# Side-chain substitutions in a minibinder against an MmcQ/YjbR family protein

We began with a 76-residue minibinder, three strands and a helix, laid against a bacterial DNA-binding protein of the MmcQ/YjbR family. The structures and binding effects we will discuss all came from computation, and none is an experimental finding.

Target sequence: MLGFLCSLEKVGSSKSLIHPTMPKKVDQLARVRKICFSLPEVTEVGAWGAPTFRIRSKMFAMYREDHHGDGRLGLWLKSTFDQQEALLEFDPIRFFKPAYVGPRGWIGLHLDKNSDEEVSFHVKEAYKLIAPRKLLEKFNI

Starting design: MKILKMVALGEYIDEKRGGAQILELLVIVESDEGKSIYFLRLTIPKDKRVKFKSLKEMNEFLEKNRDEIEEKLNKL

The two are predicted to dock like this:
């Protein structure tokens, strides 16, 4: 059905870390800001005691610490139910269902367990869900 | 590798590739090294474009072509 004339290419992949390294004192918020602000027209707005990242007032990301005292730093990202289900099945250690917005299809990323490339990819996917189509086309996103 | 799950993420037309249709998807695979997740683009030539009314229809198309996608993935 796909045949010779259809081609498949890898955009990215994620594998289990062979040697997980606990980064010494990483400024996770600065890391998240660098990634989010690499996308067009992103703004940061404080809400609910946390930095949120938005495009034209619509939120796609929230930087949030887990208030249960386990020290997990999380980035909550807009997603879809199908993507949420897939990511949680794939690696429930690196991904979690966030409070409040998780029932609406958002996904949580444990920032200390995801590479810059992985965080960047998921941030971009969240952004694409709410950014205007014309903006995505203009910047080839 | 064996595909465990596929999720359609979206589609677009790539004018720089002669109007090819690009399908974006994620796949979860299992191999002897464990589970991996791949983010993939499937390129469909302009003369073979498929019209999808929803992500559901795109997912159904991907499932119908699972074996070919798996074969192509294993050749990457």
């Amino acid at each position: 059905m796909l045949g010779f004339l259809c081609s498949l290419e890898k955009v990215g992949s994620s594998k289990s870390l062979i040697h997980p390294t606990m980064p010494k004192k990483v400024d996770q918020l600065a890391r998240v800001r660098k990634i989010c602000f690499s996308l067009p027209e992103v703004t940061e707005v404080g809400a609910w005691g946390a930095p949120t990242f938005r495009i034209r007032s619509k939120m796609f990301a929230m930087y949030r610490e887990d208030h249960h005292g386990d020290g997990r730093l999380g980035l909550w990202l807009k997603s879809t139910f199908d993507q949420q289900e897939a990511l949680l099945e794939f690696d429930p250690i690196r991904f979690f269902k966030p409070a409040y917005v998780g029932p609406r299809g958002w996904i949580g990323l444990h920032l200390d367990k995801n590479s810059d490339e992985e965080v960047s990819f998921h941030v971009k996917e969240a952004y694409k869900l709410i950014a205007p189509r014309k903006l995505l086309e203009k910047f080839n996103i | 590798m064996k595909i465990l799950k596929m999720v359609a993420l979206g589609e677009y037309i790539d004018e720089k590739r002669g109007g090819a249709q690009i399908l974006e998807l994620l796949v979860i695979v299992e191999s002897d090294e464990g589970k991996s997740i791949y983010f993939l683009r499937l390129t469909i030539p302009k003369d073979k474009r498929v019209k999808f009314k929803s992500l559901k229809e795109m997912n159904e198309f991907l499932e119908k072509n699972r074996d070919e996608i798996e074969e192509k993935l294993n050749k990457l």

The binder's third strand paired, backbone to backbone, with the target's N-terminal strand, from Ser7 to Ser14. Its other strands rested against the target helix carrying Gln83, Ala86 and Phe90, while its own helix covered the target's Met1 and Leu2. Each variant was compared with its parent, the best design up to that point.

## E24D+I28L+L73K+L76Y

E24D+I28L+L73K+L76Y was predicted to bind more weakly. In the parent, binder Glu24 formed a salt bridge with target Lys128, binder Ile28 lay against target Ala86 and Phe90, and both substituted leucines grazed target Leu8. The variant could not be placed reliably. The shorter acid may have fallen short of the lysine, but no substitution could be singled out.

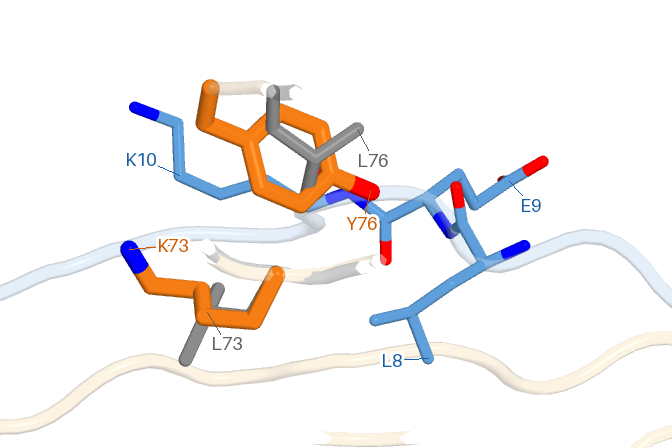
L76Y and L73K, laid onto the parent's pose near target Leu8, Glu9 and Lys10, with old side chains gray, new ones orange and target residues blue. These views use one predicted model apiece and draw its polar contacts as dashes; the text goes by what most predictions agree on, which may be fewer bonds.

## L26H+I37W+R41K+L76D

With L26H+I37W+R41K+L76D, predicted binding was greatly reduced. The binder's Leu26 had touched target Gln83, its Ile37 had met target Phe90, and its Arg41 had formed a salt bridge with target Glu9. Changing all three, along with the peripheral Leu76, plausibly disturbed the central fit, though the model was too uncertain to show how.

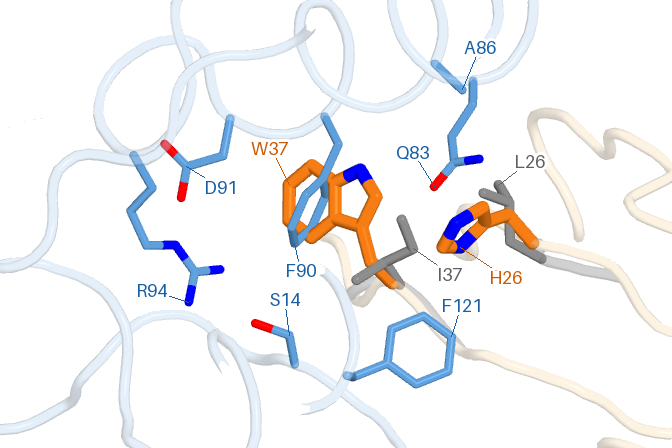
I37W and L26H, laid onto the parent's pose near target Ser14, Gln83, Ala86 and Phe90.

## S36E+F39L

S36E+F39L was predicted to bind much more tightly, and became the parent. On the binder's third strand, Ser36 had only brushed the target, whereas Glu36 formed a salt bridge with target Lys10. Binder Leu39 kept the contact with target Phe121, but its backbone paired with Glu9 instead of Val11 and Gly12. Binder Lys35 took over the pairing with target Ser14.

So the strand had slid by about two residues. The new register and charge pair may both have helped, and neither substitution could claim the gain alone.

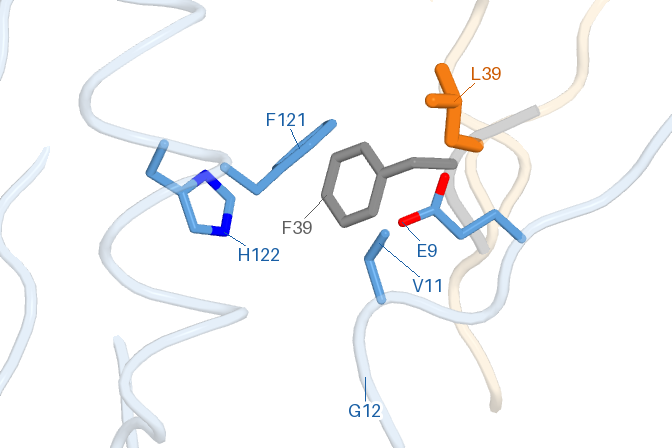
F39L with target Glu9, Val11, Gly12, Phe121 and His122.

## L26Q+L42F

The predicted effect of L26Q+L42F was strongly negative. On the second strand, binder residue 26 traded a nonpolar contact with target Phe121 for a hydrogen bond to Gln83. Binder Phe42 met target Leu2, Phe4 and Leu5, where leucine had met Phe4 and Cys6, and the backbone pairing nearby changed. The polar bond may have been poor compensation, or the ring too bulky.

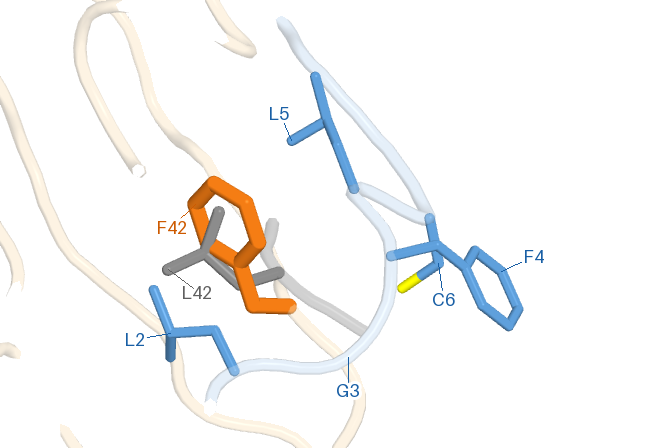
L42F beside target Leu2 through Cys6.

## L25A+I37Y+L39F+L42V

L25A+I37Y+L39F+L42V was expected to be a stronger binder, and became the parent. The pose moved again. Binder Tyr37 lay against target Glu89 and Phe90, and the restored Phe39 also met Phe90 while keeping its backbone pairing with Glu9. Binder Val42 touched the target more lightly than leucine had, and residue 25 had no lasting contact before or after.

Gathering aromatic rings around target Phe90 may have helped. Notice, too, that phenylalanine returned with the newer register intact, so leucine was not needed to hold it.

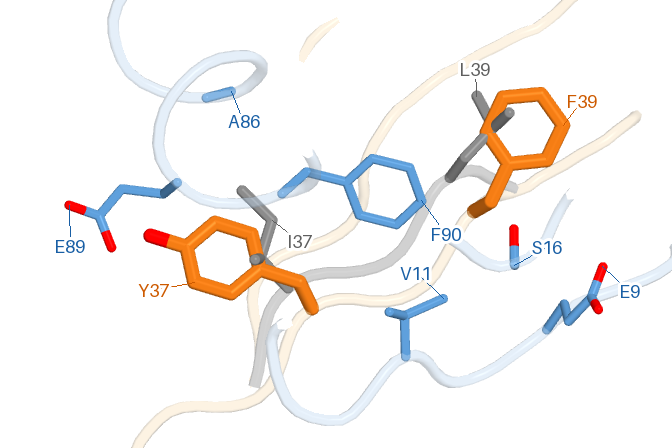
I37Y and L39F near target Glu9, Val11, Glu89 and Phe90, with the old binder laid onto the new pose.

## E11L+K53I

E11L+K53I was far inferior by the score. Binder Glu11, on the first strand, had formed a salt bridge with target Lys128 and a backbone hydrogen bond to Glu125. Binder Lys53, in a loop, had sat near the like-charged target Arg133. No dependable pose emerged, and any relief from that repulsion was perhaps outweighed by losing the salt bridge.

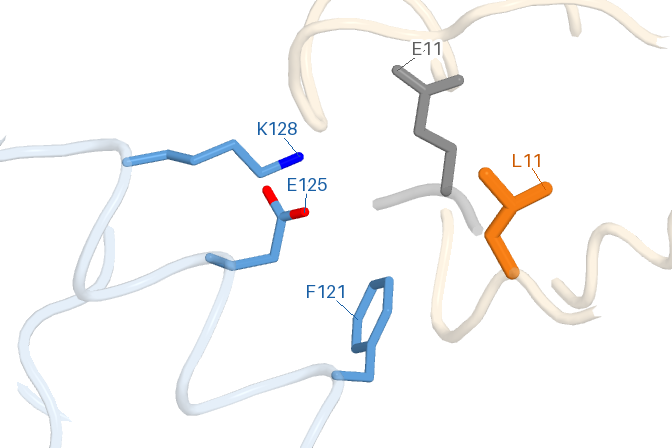
E11L near target Phe121, Glu125 and Lys128.

## L9F

L9F was predicted to bind much more weakly. Leu9, on the binder's first strand, had nestled against target Leu87 and Phe121. Phenylalanine met Gln83, Phe121 and Glu125 instead, and binder Glu11 lost its links to target Glu125 and Lys128. The ring was probably too large for this spot and displaced its neighbors.

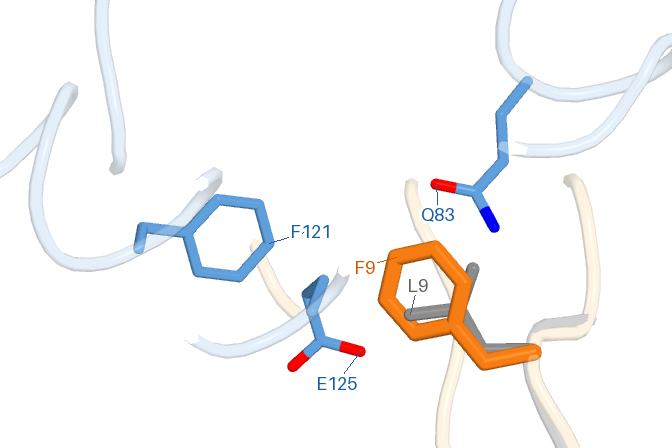
L9F with target Gln83, Phe121 and Glu125, with the old binder laid onto the new pose.

## A8G

For A8G, predicted binding was reduced. Binder residue 8 kept its backbone hydrogen bond to target Gln83, so the contacts did not explain the result. Glycine's flexibility may have made the first strand less stable.

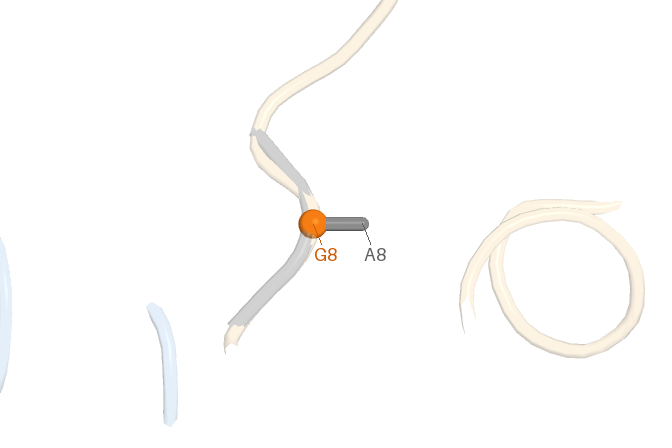
A8G, with no target residue close enough to be drawn.

## N65F

N65F was expected to be a much weaker binder. On the binder's helix, Asn65 had touched target Leu2, while phenylalanine reached Phe4. Across the interface, binder Leu9 lost target Gln83 and Phe121 and met Phe90 instead. An appealing local aromatic contact seemed to come at the cost of the first strand's fit.

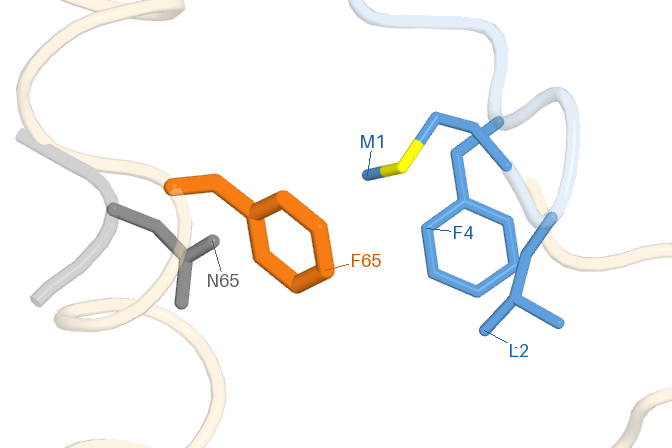
N65F near target Met1, Leu2 and Phe4.

## E11S+F39P

The predicted effect of E11S+F39P was sharply negative. Binder Ser11 retained neither glutamate's salt bridge to target Lys128 nor its bond to Glu125. Binder Pro39 paired with target Val11 rather than Glu9, and the pose shifted. Proline lacks a backbone NH and suits strand pairing poorly, so either substitution could have contributed.

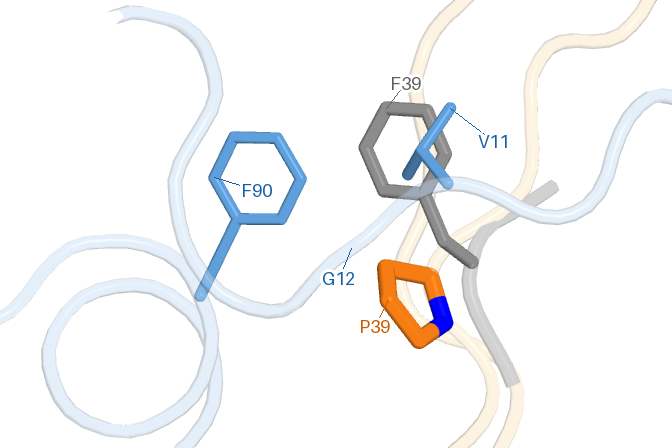
F39P with target Val11, Gly12 and Phe90, with the old binder laid onto the new pose.

## D47E+F61Y

D47E+F61Y was predicted to bind far more weakly. Asp47, in a binder loop, had made no persistent target contact, while Phe61, on the binder's helix, had leaned on target Phe4. The added hydroxyl may have suited its surroundings poorly, but without a trustworthy pose the cause remained open.

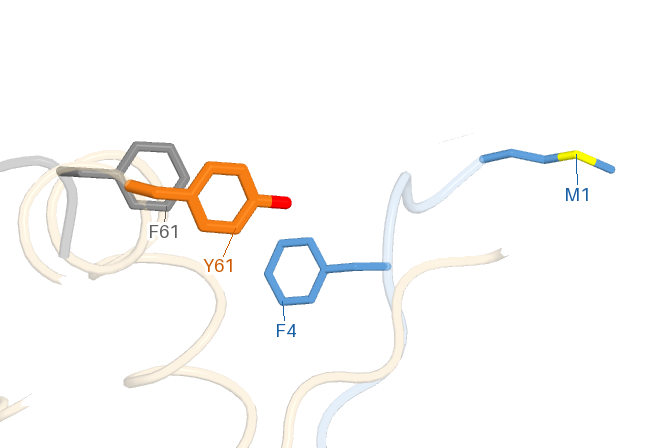
F61Y near target Met1 and Phe4.

## K48M

K48M was inferior by the score. The binder's loop residue Lys48 had rested against target Phe4. Methionine let go of it, as did binder Ile44 and Pro45. The lysine may have helped position this loop, and a more hydrophobic side chain did not bring more contact.

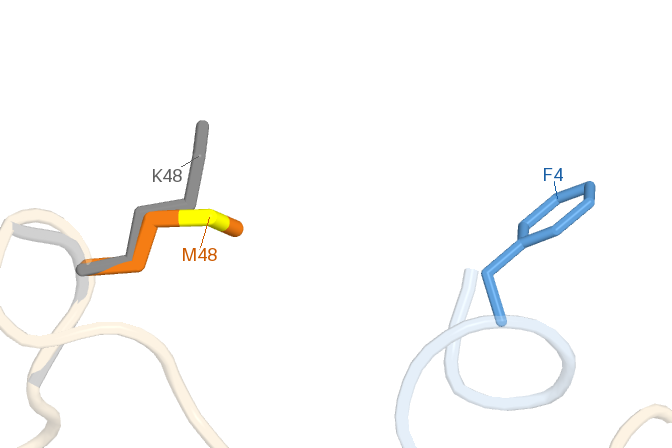
K48M beside target Phe4.

## E11M

With E11M, predicted binding was reduced. Binder Met11 kept the backbone hydrogen bond to target Glu125 but lost the salt bridge to Lys128. Here position 11 changed alone, supporting the inference that its charge mattered in this pose. The leucine and serine variants agreed, although their larger losses involved other substitutions.

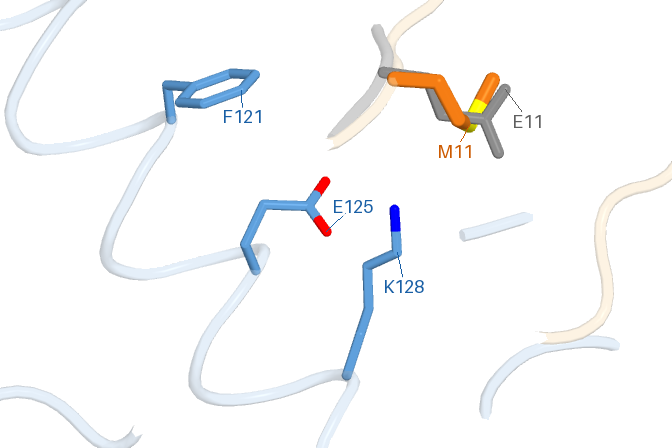
E11M near target Phe121, Glu125 and Lys128.

## V7I+L26V+E36R+Y38A

V7I+L26V+E36R+Y38A was expected to be a far weaker binder, and its placement was uncertain. Binder Val7 and Leu26 had fitted against the target helix around Ala86, while binder Glu36 and Tyr38 had both engaged target Lys10. Arginine would be expected to repel that lysine, and alanine to leave it less covered, but the individual effects were inseparable.

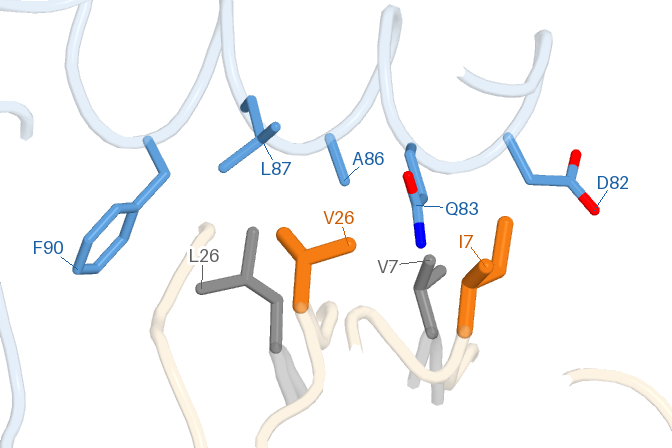
V7I and L26V, laid onto the parent's pose near target Asp82, Gln83, Ala86, Leu87 and Phe90.

## I28F

I28F was predicted to bind more tightly, and became the parent. In the preceding pose, Ile28 on the binder's second strand had no sustained target contact. Phenylalanine reached target Ala86, Leu87 and Phe90, probably covering a hydrophobic patch that isoleucine had missed. The binder resettled, its Lys5 switching salt-bridge partners from target Asp82 to Glu89 and its Tyr12 meeting target Arg133.

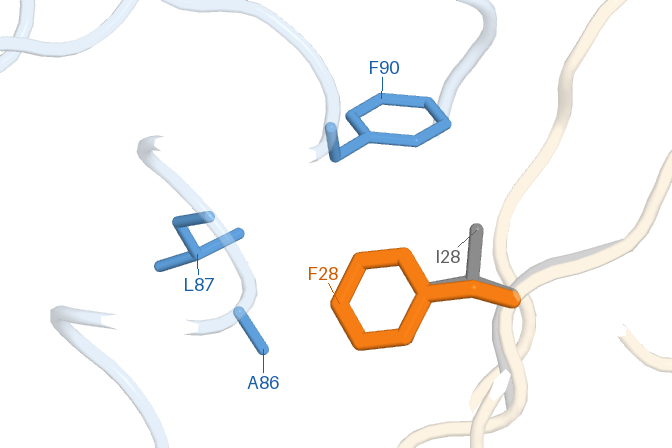
I28F with target Ala86, Leu87 and Phe90, with the old binder laid onto the new pose.

## Y12M+Y37I

The predicted effect of Y12M+Y37I was negative. Binder Met12 gave up the contact with target Arg133. In the parent, binder Tyr37 reached target Leu87 and hydrogen-bonded to Glu118 and His122. Isoleucine kept the backbone pairing and the contact with Phe90 but lost those partners. Tyrosine's reach and hydroxyl likely mattered, although position 12 may have shared the cost.

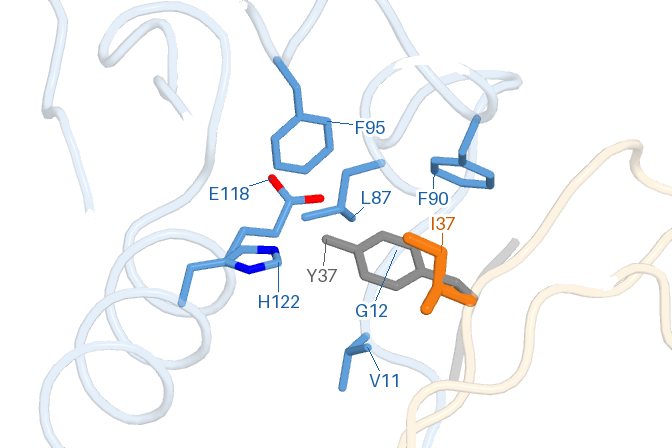
Y37I among target Val11, Gly12, Leu87, Phe90, Glu118 and His122.

## F61L

For F61L, predicted binding was essentially unchanged, and the parent was kept. Binder Phe61 now only skimmed target Phe4, while leucine touched Leu2. This helix position apparently accepted either nonpolar side chain.

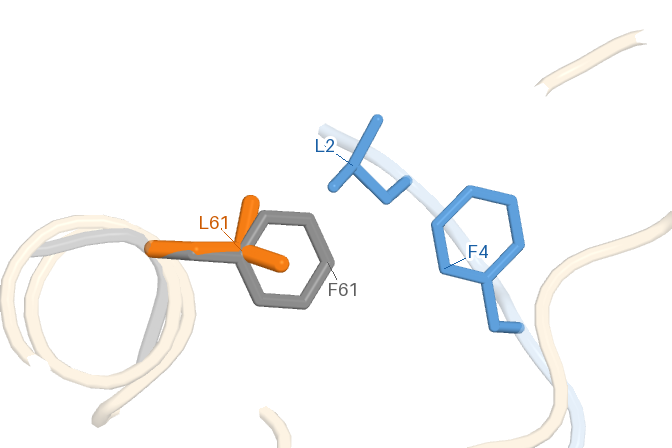
F61L near target Leu2 and Phe4.

## F28Y+R41Y+L55W+E68Q

F28Y+R41Y+L55W+E68Q was predicted to bind more weakly. Binder Tyr28 kept the hydrophobic patch and added a hydrogen bond to target Gln83, and binder Tyr41 kept the backbone pairing with target Ser7. On the binder's helix, Trp55 reached target Thr80, and Gln68 met target Leu2 and Phe4 instead of Met1. Meanwhile, binder Tyr37 lost its close fit against target Leu87 and Glu118, which may have outweighed the additions.

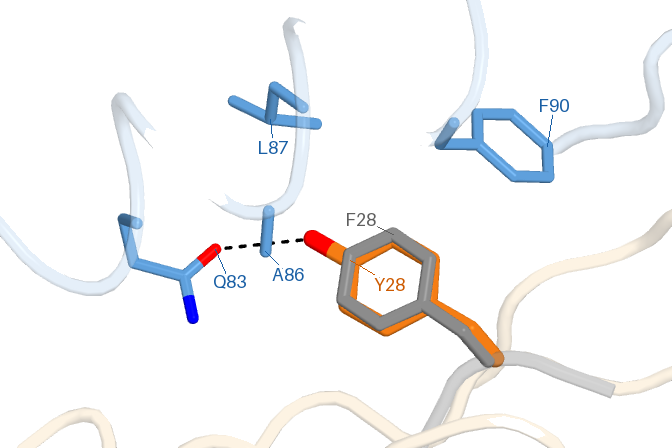
F28Y with target Gln83, Ala86, Leu87 and Phe90.

## What the predictions favored

The best design was the I28F variant, which differed from the start by L25A+I28F+S36E+I37Y+L42V. It was predicted to bind much more tightly than the starting design, with a confidently modelled interface.

Best design: MKILKMVALGEYIDEKRGGAQILEALVFVESDEGKEYYFLRVTIPKDKRVKFKSLKEMNEFLEKNRDEIEEKLNKL

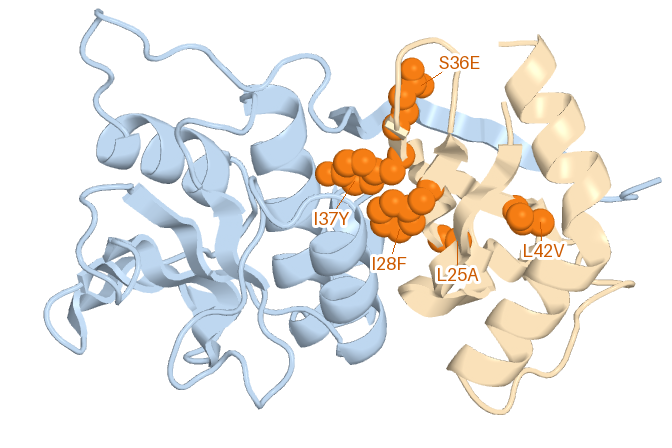
The whole final complex, with the target pale blue, the binder pale orange and side chains that differ from the start as orange spheres.

The predictions favored a binder that paired with the target's strand from Leu5 to Ser14, through binder positions 35, 37, 39, 41 and 43. Along that strand, they favored an acid at 36 and a tyrosine at 38 beside target Lys10, and a tyrosine at 37 long enough to reach target Glu118 and His122. Position 39 accepted leucine or phenylalanine. These preferences came from combined substitutions.

The clearest single gain was binder Phe28 over target Ala86, Leu87 and Phe90. Nearby, the predictions preferred leucine to phenylalanine at binder position 9, and every variant that replaced binder Leu26 fared much worse, though always with other changes. An acid near target Lys128 also appeared useful, supplied by binder Glu11 in an earlier pose and Glu24 in the best design.

The predictions argued against phenylalanine at binder position 65, glycine at 8, methionine at 48 and, less directly, proline in the pairing strand. Added bulk was favored where it covered an open hydrophobic patch, and disfavored where it appeared to displace contacts already in place.